# Fitting a nanobody to an exposed strand

An exposed protein strand offers backbone hydrogen bonds, but water can supply those too, so a binder must also suit the surrounding side chains. On this target, a ribosome-associated protein from Betaproteobacteria, these mix hydrophobic and charged groups beside the end of a helix.

Target sequence: MSIVIEVRGDHIQLDQALKTTGLCHSGGFAHAEIEAGRVEVDGSVELRKRAKLRPGQRIAYGGETIELVAPKAS

Starting nanobody: QVQLVESGGGLVQPGGSLRLSCAASGFTIDEYFMTWVRQAPGKGPEWIAVILDNGFIIRTDSTKGRFTISRDNAKNTLYLQMTSLKPEDTALYYCAKNVEGSMEIDYRGPGTQVTVSS

A model of the two together, with the target as the first chain:
Amino acid sequence: MSIVIEVRGDHIQLDQALKTTGLCHSGGFAHAEIEAGRVEVDGSVELRKRAKLRPGQRIAYGGETIELVAPKAS
Amino acid sequence: QVQLVESGGGLVQPGGSLRLSCAASGFTIDEYFMTWVRQAPGKGPEWIAVILDNGFIIRTDSTKGRFTISRDNAKNTLYLQMTSLKPEDTALYYCAKNVEGSMEIDYRGPGTQVTVSS
């Protein structure tokens, strides 16, 4: 199952994306998982805990996928 | 006393649209994550979308973007706009107040039935 985040500003940080979706229970746990090489962004391992991610990018972690998208036009 | 009351469900033909409302009392909805969940007959609950206290939206891809969560903070009311409805969308739809800052559900309403049938 894919999770979608509608990014309300310019970006979301990788650690924030993992925390807010509940895939990681805390920021500290997210940092540890990222530093361990268990998180991919757009098909490549990402080690930067606070990498700035933007609409159009995809995160893979723990068998789940997070799609980052622009907010829907209201 | 926390209360959540859903409305706006009903019988609709495939391709139709519905707007569900969830009137909240006993708390301020923009201080919590708020969730829409559905439960189809014989299936477990499936969360659909969450609106965070800061206004970010997290949603499942399973509805293919056909459902839009929103809120009106002045009316303390949560909404789910559903479009292009399909028979597989038939379910009990309920809103939920999450535990502060968490995806964990704290309190849920009784739900409103949505039935999509030709």

All structures and binding effects here are computed, not measured. Numbering is sequential along each chain and follows no antibody scheme. Residues are the nanobody's unless marked as the target's.

Initially, I57 and R59 of the CDR2 loop and framework D61 pair backbones with target E6, V4 and S2. Each variant is built from and compared with the working design, the best so far.

## Variant 1

Problem: F56 rests against target R8 and I12, I57 against target E6, and I58 against target T20 and T21. What do F56Y, I57M and I58F do?

Solution: By the model, binding becomes much less likely. No reliable pose emerges, so explanations are tentative, but a ring at 58 may crowd the helix.

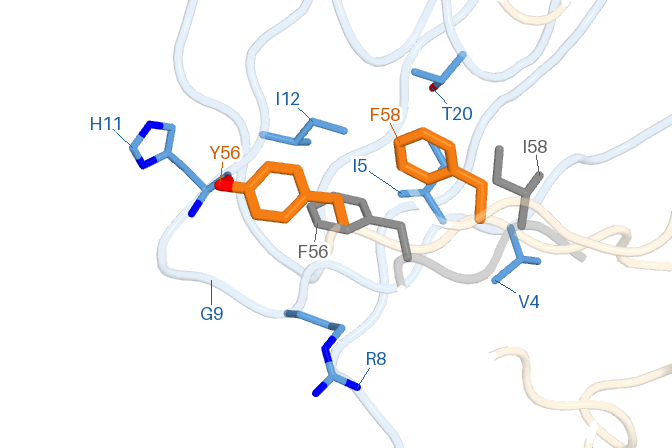
I58F and F56Y near target R8, I12 and T20, with old side chains gray, new ones orange and target residues blue. These views use one predicted model apiece and draw its polar contacts as dashes; the text goes by what most predictions agree on, which may be fewer bonds.

## Variant 2

Problem: N54 has no stable contact, F56 meets target R8 and I12, and M103 in CDR3 grazes target T20, T21 and G22. How do N54D, F56L and M103R fare?

Solution: This variant is more likely to bind, by the model, and becomes the working design. D54 brushes target R8, L56 lies against target I5 and T20, and R103 hydrogen-bonds to the backbone of target T21. That bond, the repacking or aspartate's attraction to target R8 could each contribute.

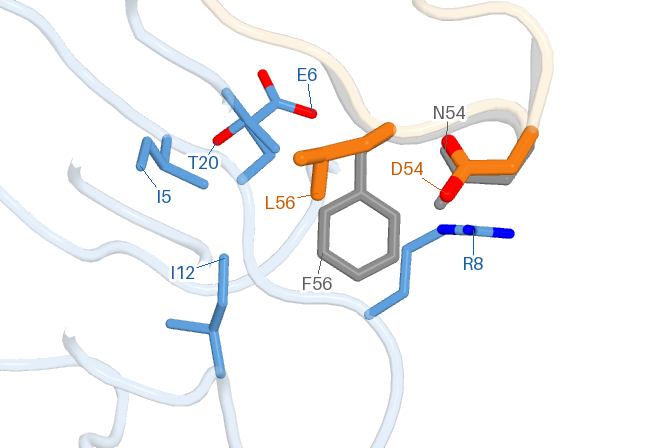
F56L and N54D near target I5, R8, I12 and T20.

## Variant 3

Problem: I58 touches target T20 and T21, while R59 pairs with target V4 and forms a salt bridge with target E6. What follows from I58W and R59Y?

Solution: The model finds binding far less likely and cannot place the nanobody confidently. Tryptophan may be too bulky, and tyrosine cannot form the salt bridge.

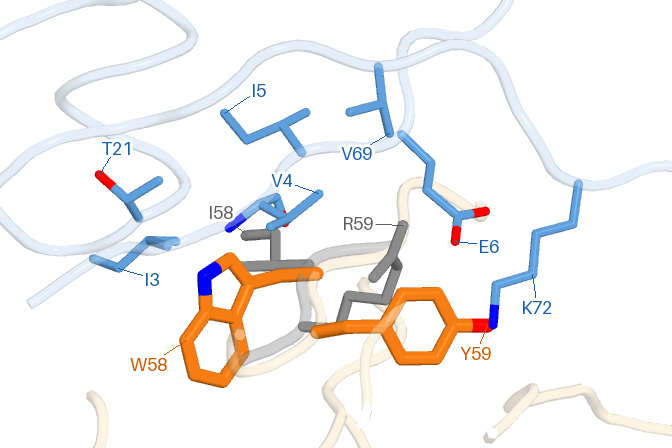
R59Y and I58W overlaid on the earlier pose, near target V4, E6 and T21.

## Variant 4

Problem: L56 contacts target I5 and T20, while I57 and R59 line target E6 and V4. What about L56V, I57M and R59S?

Solution: Predicted binding is much less likely, with no dependable pose. The shorter valine and serine may give up packing and charge pairing.

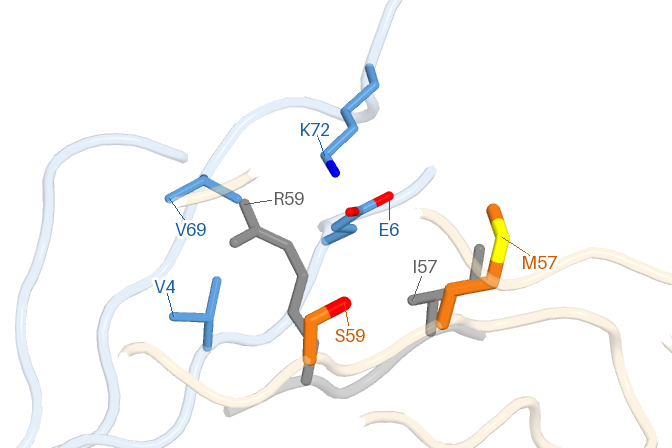
R59S and I57M overlaid on the earlier pose, near target V4 and E6.

## Variant 5

Problem: R59 pairs its charge with target E6, and R103 bonds to the backbone of target T21. How do R59L and R103Y compare?

Solution: The modelled chance of binding falls sharply, and the pose is uncertain. Losing both arginines' polar contacts is a plausible cause.

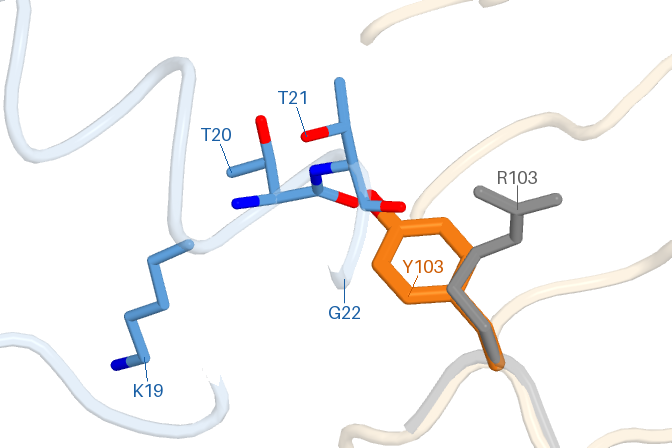
R103Y overlaid on the earlier pose, near target K19 through G22.

## Variant 6

Problem: I57 lies against target E6, and I58 against target T20 and T21. What happens with I57R and I58W?

Solution: Binding is far less likely, by the model, and no clear pose forms. Arginine could attract target E6, but both substitutions remove β-branched residues, which generally favor strands.

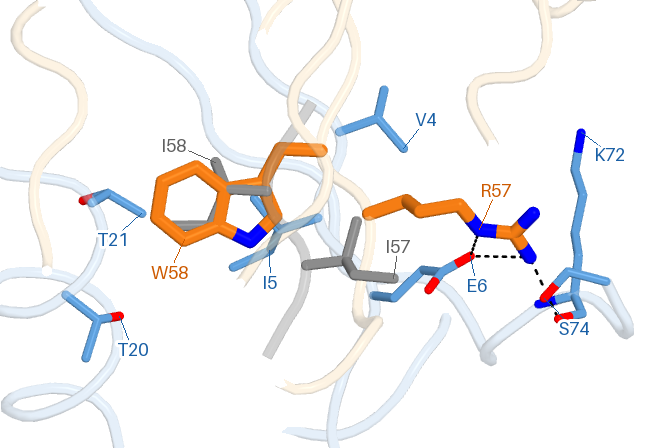
I57R and I58W near target E6, T20 and T21.

## Variant 7

Problem: L52 touches target T20, R103 bonds to target T21, and E104 has no regular partner. What do L52E, R103L and E104D bring?

Solution: The model rates binding much less likely, leaving the contacts unresolved. Glutamate may bury a charge, and leucine's side chain cannot hydrogen-bond.

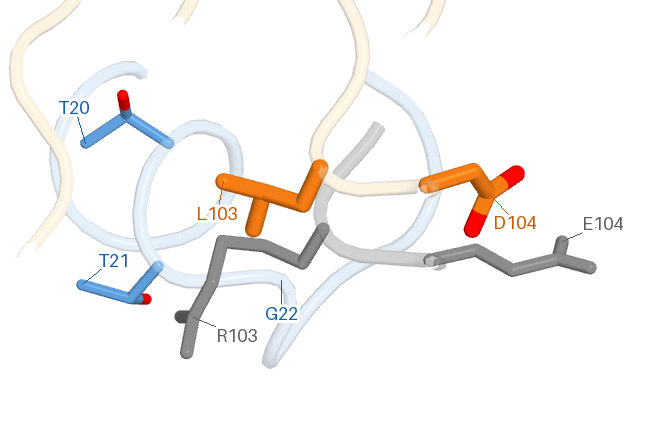
R103L and E104D near target T20, T21 and G22.

## Variant 8

Problem: L52 meets target T20, D54 grazes target R8, and I57 pairs with target E6. How do L52I, D54N and I57M perform?

Solution: Though conservative, they make predicted binding far less likely, with no trustworthy pose. Altered branching at 52 or 57 may disturb the fit.

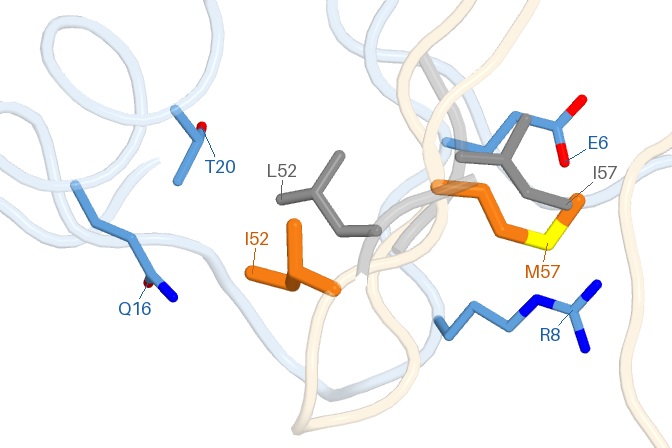
I57M and L52I near target E6 and T20.

## Variant 9

Problem: G55 skims target R8, and I58 sits against target T20 and T21. What results from G55R and I58N?

Solution: The variant is much less likely to bind, by the model, and lacks a settled pose. R55 may repel target R8, while N58 may sacrifice hydrophobic packing.

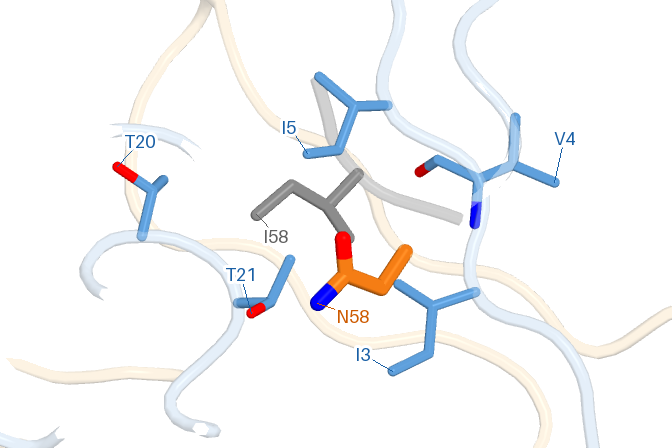
I58N near target I3, I5, T20 and T21.

## Variant 10

Problem: I57 and R59 pair backbones with target E6 and V4. What is the effect of I57Y and R59G?

Solution: The computed likelihood of binding drops steeply, and placement is unreliable. Glycine removes the salt bridge and may loosen the strand, though tyrosine could also matter.

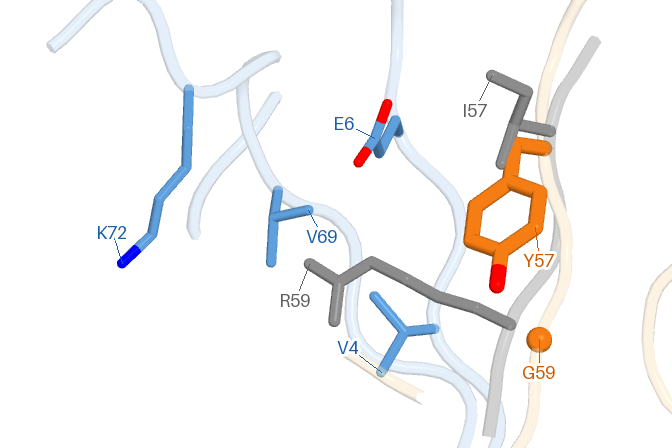
R59G and I57Y near target V4 and E6.

## Variant 11

Problem: G55 lightly touches target R8, and R59 engages target V4 and E6. Where do G55Y and R59V lead?

Solution: Binding is far less likely in the model, with no convincing pose. Valine suits strands but lacks charge, and tyrosine may not fit at 55.

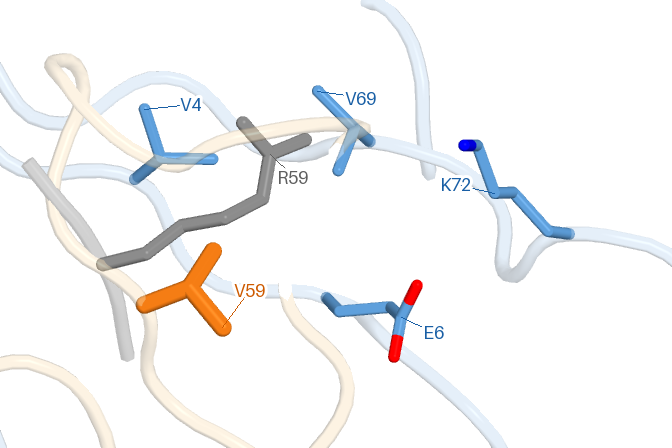
R59V near target V4 and E6.

## Variant 12

Problem: G55 brushes target R8, I57 lies along target E6, and R103 bonds to target T21. What do G55E, I57A and R103S change?

Solution: The model makes binding much less likely and offers no firm pose. Alanine and serine may be too short to preserve the side-chain contacts.

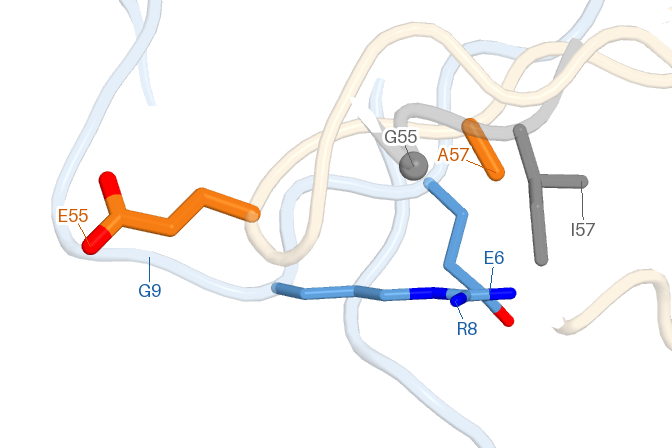
I57A and G55E near target E6, R8 and G9.

## Variant 13

Problem: D54 and G55 both graze target R8. How do D54Q and G55Q fare?

Solution: By the model, binding is far less likely and the pose unclear. Such light contacts hardly explain this, but the turn may need glycine's flexibility.

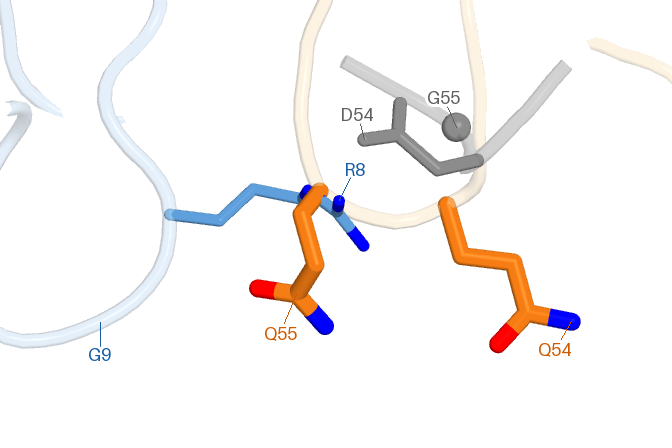
G55Q and D54Q overlaid on the earlier pose, near target R8 and G9.

## Variant 14

Problem: Neither I29 nor F33, in CDR1, touches the target consistently. What follows from I29V and F33W?

Solution: The variant is much more likely to bind, by the model, and becomes the working design. V29 makes no stable contact, but W33 rests on target T20. R103 gains packing against target T21 and a hydrogen bond to the backbone of target T20. The larger ring may help seat the helix, though neither substitution is tested alone.

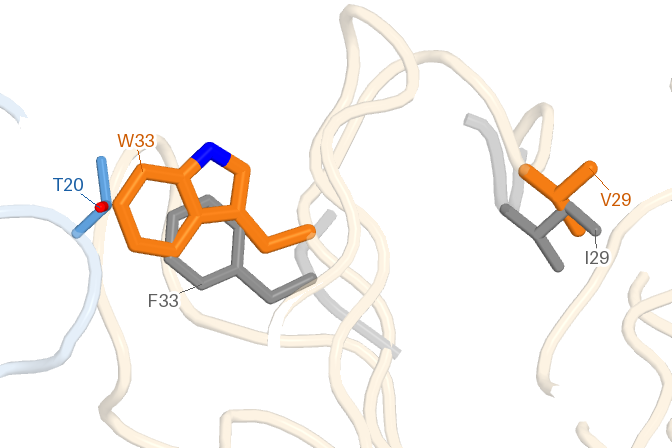
F33W and I29V with target T20.

## Variant 15

Problem: W33 touches target T20, the D54 backbone now bonds to target R8, and L56 meets target I5. What about W33F, D54N and L56Y?

Solution: Predicted binding is about as likely as before, so the working design stays. F33 touches target T20, while N54 loses its contact and framework F67 loses its bond to target K72. Y56 spreads across target V7, R8, G9, H11 and I12, hydrogen-bonding to the target backbone at G9 and H11. Gains may offset losses.

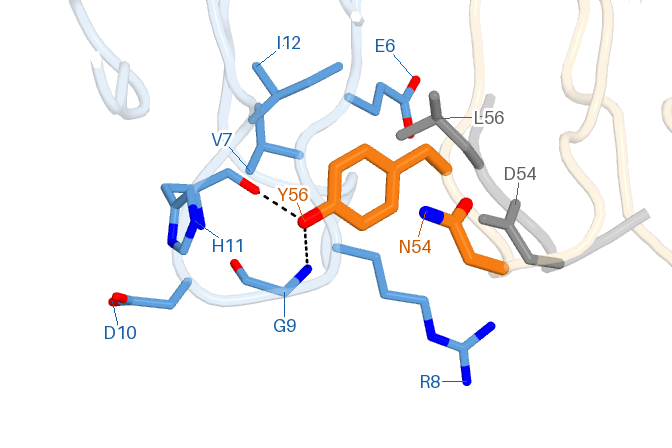
L56Y and D54N near target V7 through I12.

## Variant 16

Problem: T28 and V99 lack stable contacts, while R103 packs against and bonds to target T20 and T21. What do T28K, V99P and R103M do?

Solution: Binding becomes far less likely, by the model. K28 and P99 find no partner, M103 only skims target T20 through G22, and R59 no longer sits near target K72. The lost hydrogen bonds probably matter, though proline may also distort CDR3.

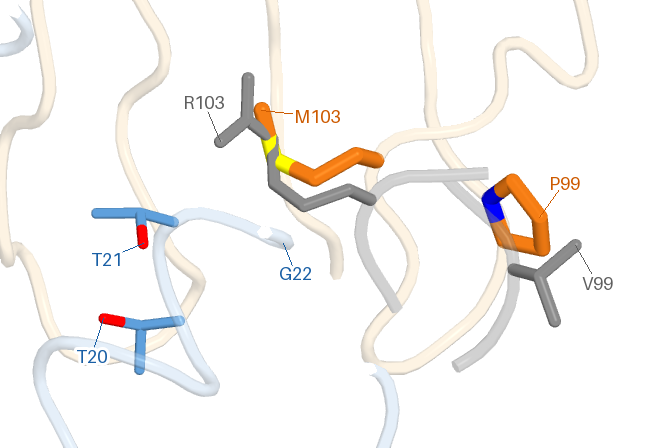
R103M and V99P near target T20, T21 and G22.

## Variant 17

Problem: D54 bonds to target R8, and R103 to target T20 and T21. How do D54N and R103M compare?

Solution: The model judges binding much less likely. N54 keeps the backbone bond, but M103 makes only glancing contact. Since D54N also appears in the neutral variant 15, R103M is the likelier cause: methionine cannot donate hydrogen bonds to the carbonyls at a helix end.

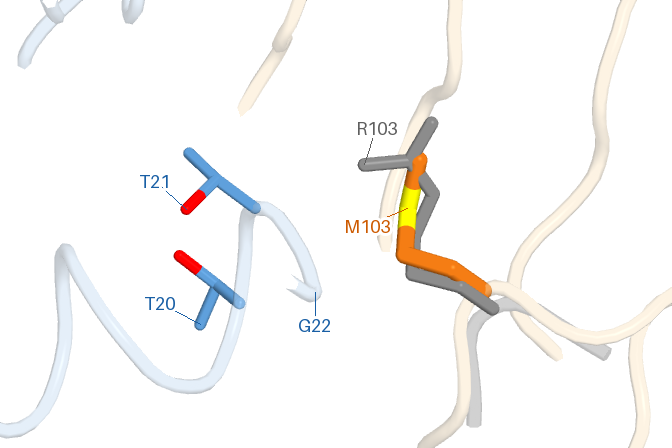
R103M near target T20, T21 and G22.

## Variant 18

Problem: I58 contacts target T20 and T21, and R59 target V4 and E6. What results from I58L and R59N?

Solution: This variant is less likely to bind, by the model. L58 meets target I3 and T21. N59 keeps the backbone pairing but trades the salt bridge for a hydrogen bond to target E6. G65 and T68 lose their bonds to target K72, and R103 its bond to target T20, suggesting a shifted interface.

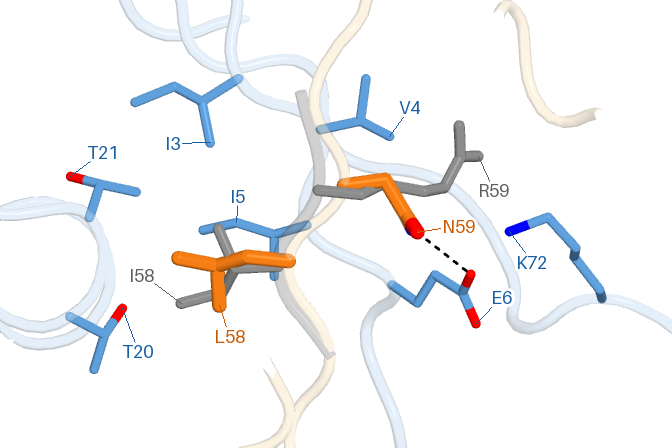
R59N and I58L near target I3, V4, E6 and T21.

## Variant 19

Problem: W33 rests on target T20, and I57 pairs with target E6. What happens with W33N and I57L?

Solution: Modelled binding is far less likely. N33 loses contact, while L57 keeps isoleucine's interactions. R59 gains packing against target E6, and F67 loses its bond to target K72. The missing ring seems the likelier cause, although I57L may contribute.

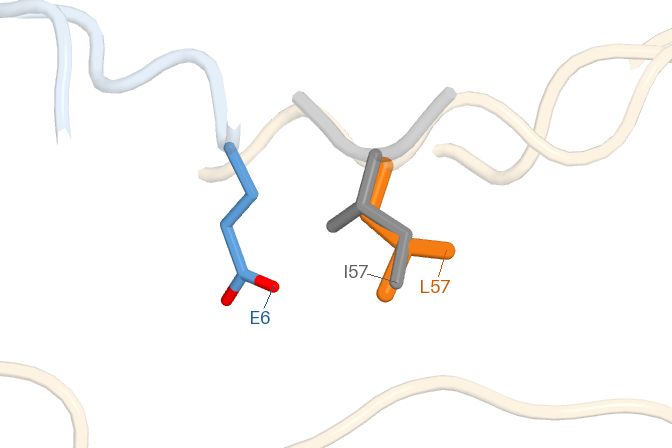
I57L beside target E6.

## What this target wants

The best design is variant 14, carrying I29V, F33W, N54D, F56L and M103R. By the model, it is much more likely to bind than the starting nanobody, with moderate confidence in its interface.

Final sequence: QVQLVESGGGLVQPGGSLRLSCAASGFTVDEYWMTWVRQAPGKGPEWIAVILDDGLIIRTDSTKGRFTISRDNAKNTLYLQMTSLKPEDTALYYCAKNVEGSREIDYRGPGTQVTVSS

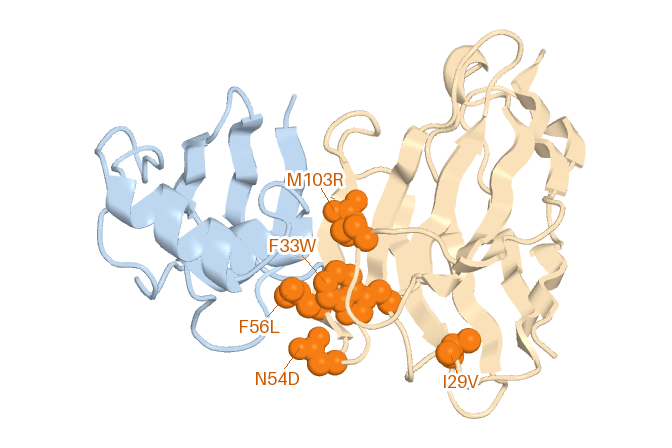
The final complex, with the target pale blue, the nanobody pale orange and substituted side chains as orange spheres.

The predictions favor a strand that pairs with target S2, V4 and E6, with β-branched hydrophobic residues at 57 and 58 and arginine at 59 for the salt bridge. At the helix end, they favor an aromatic ring at 33 and leucine at 52 against target T20, with arginine at 103 donating hydrogen bonds to the target backbone. The framework adds W47 against target I3, and G65, F67 and T68 around target K72.

Position 56 appears to accept leucine or tyrosine, and 54 aspartate or asparagine. The predictions argue against replacing G55, placing rings or polar groups at 58, putting a small polar residue at 33, or removing either arginine. Because every variant combines substitutions, these preferences remain inferences.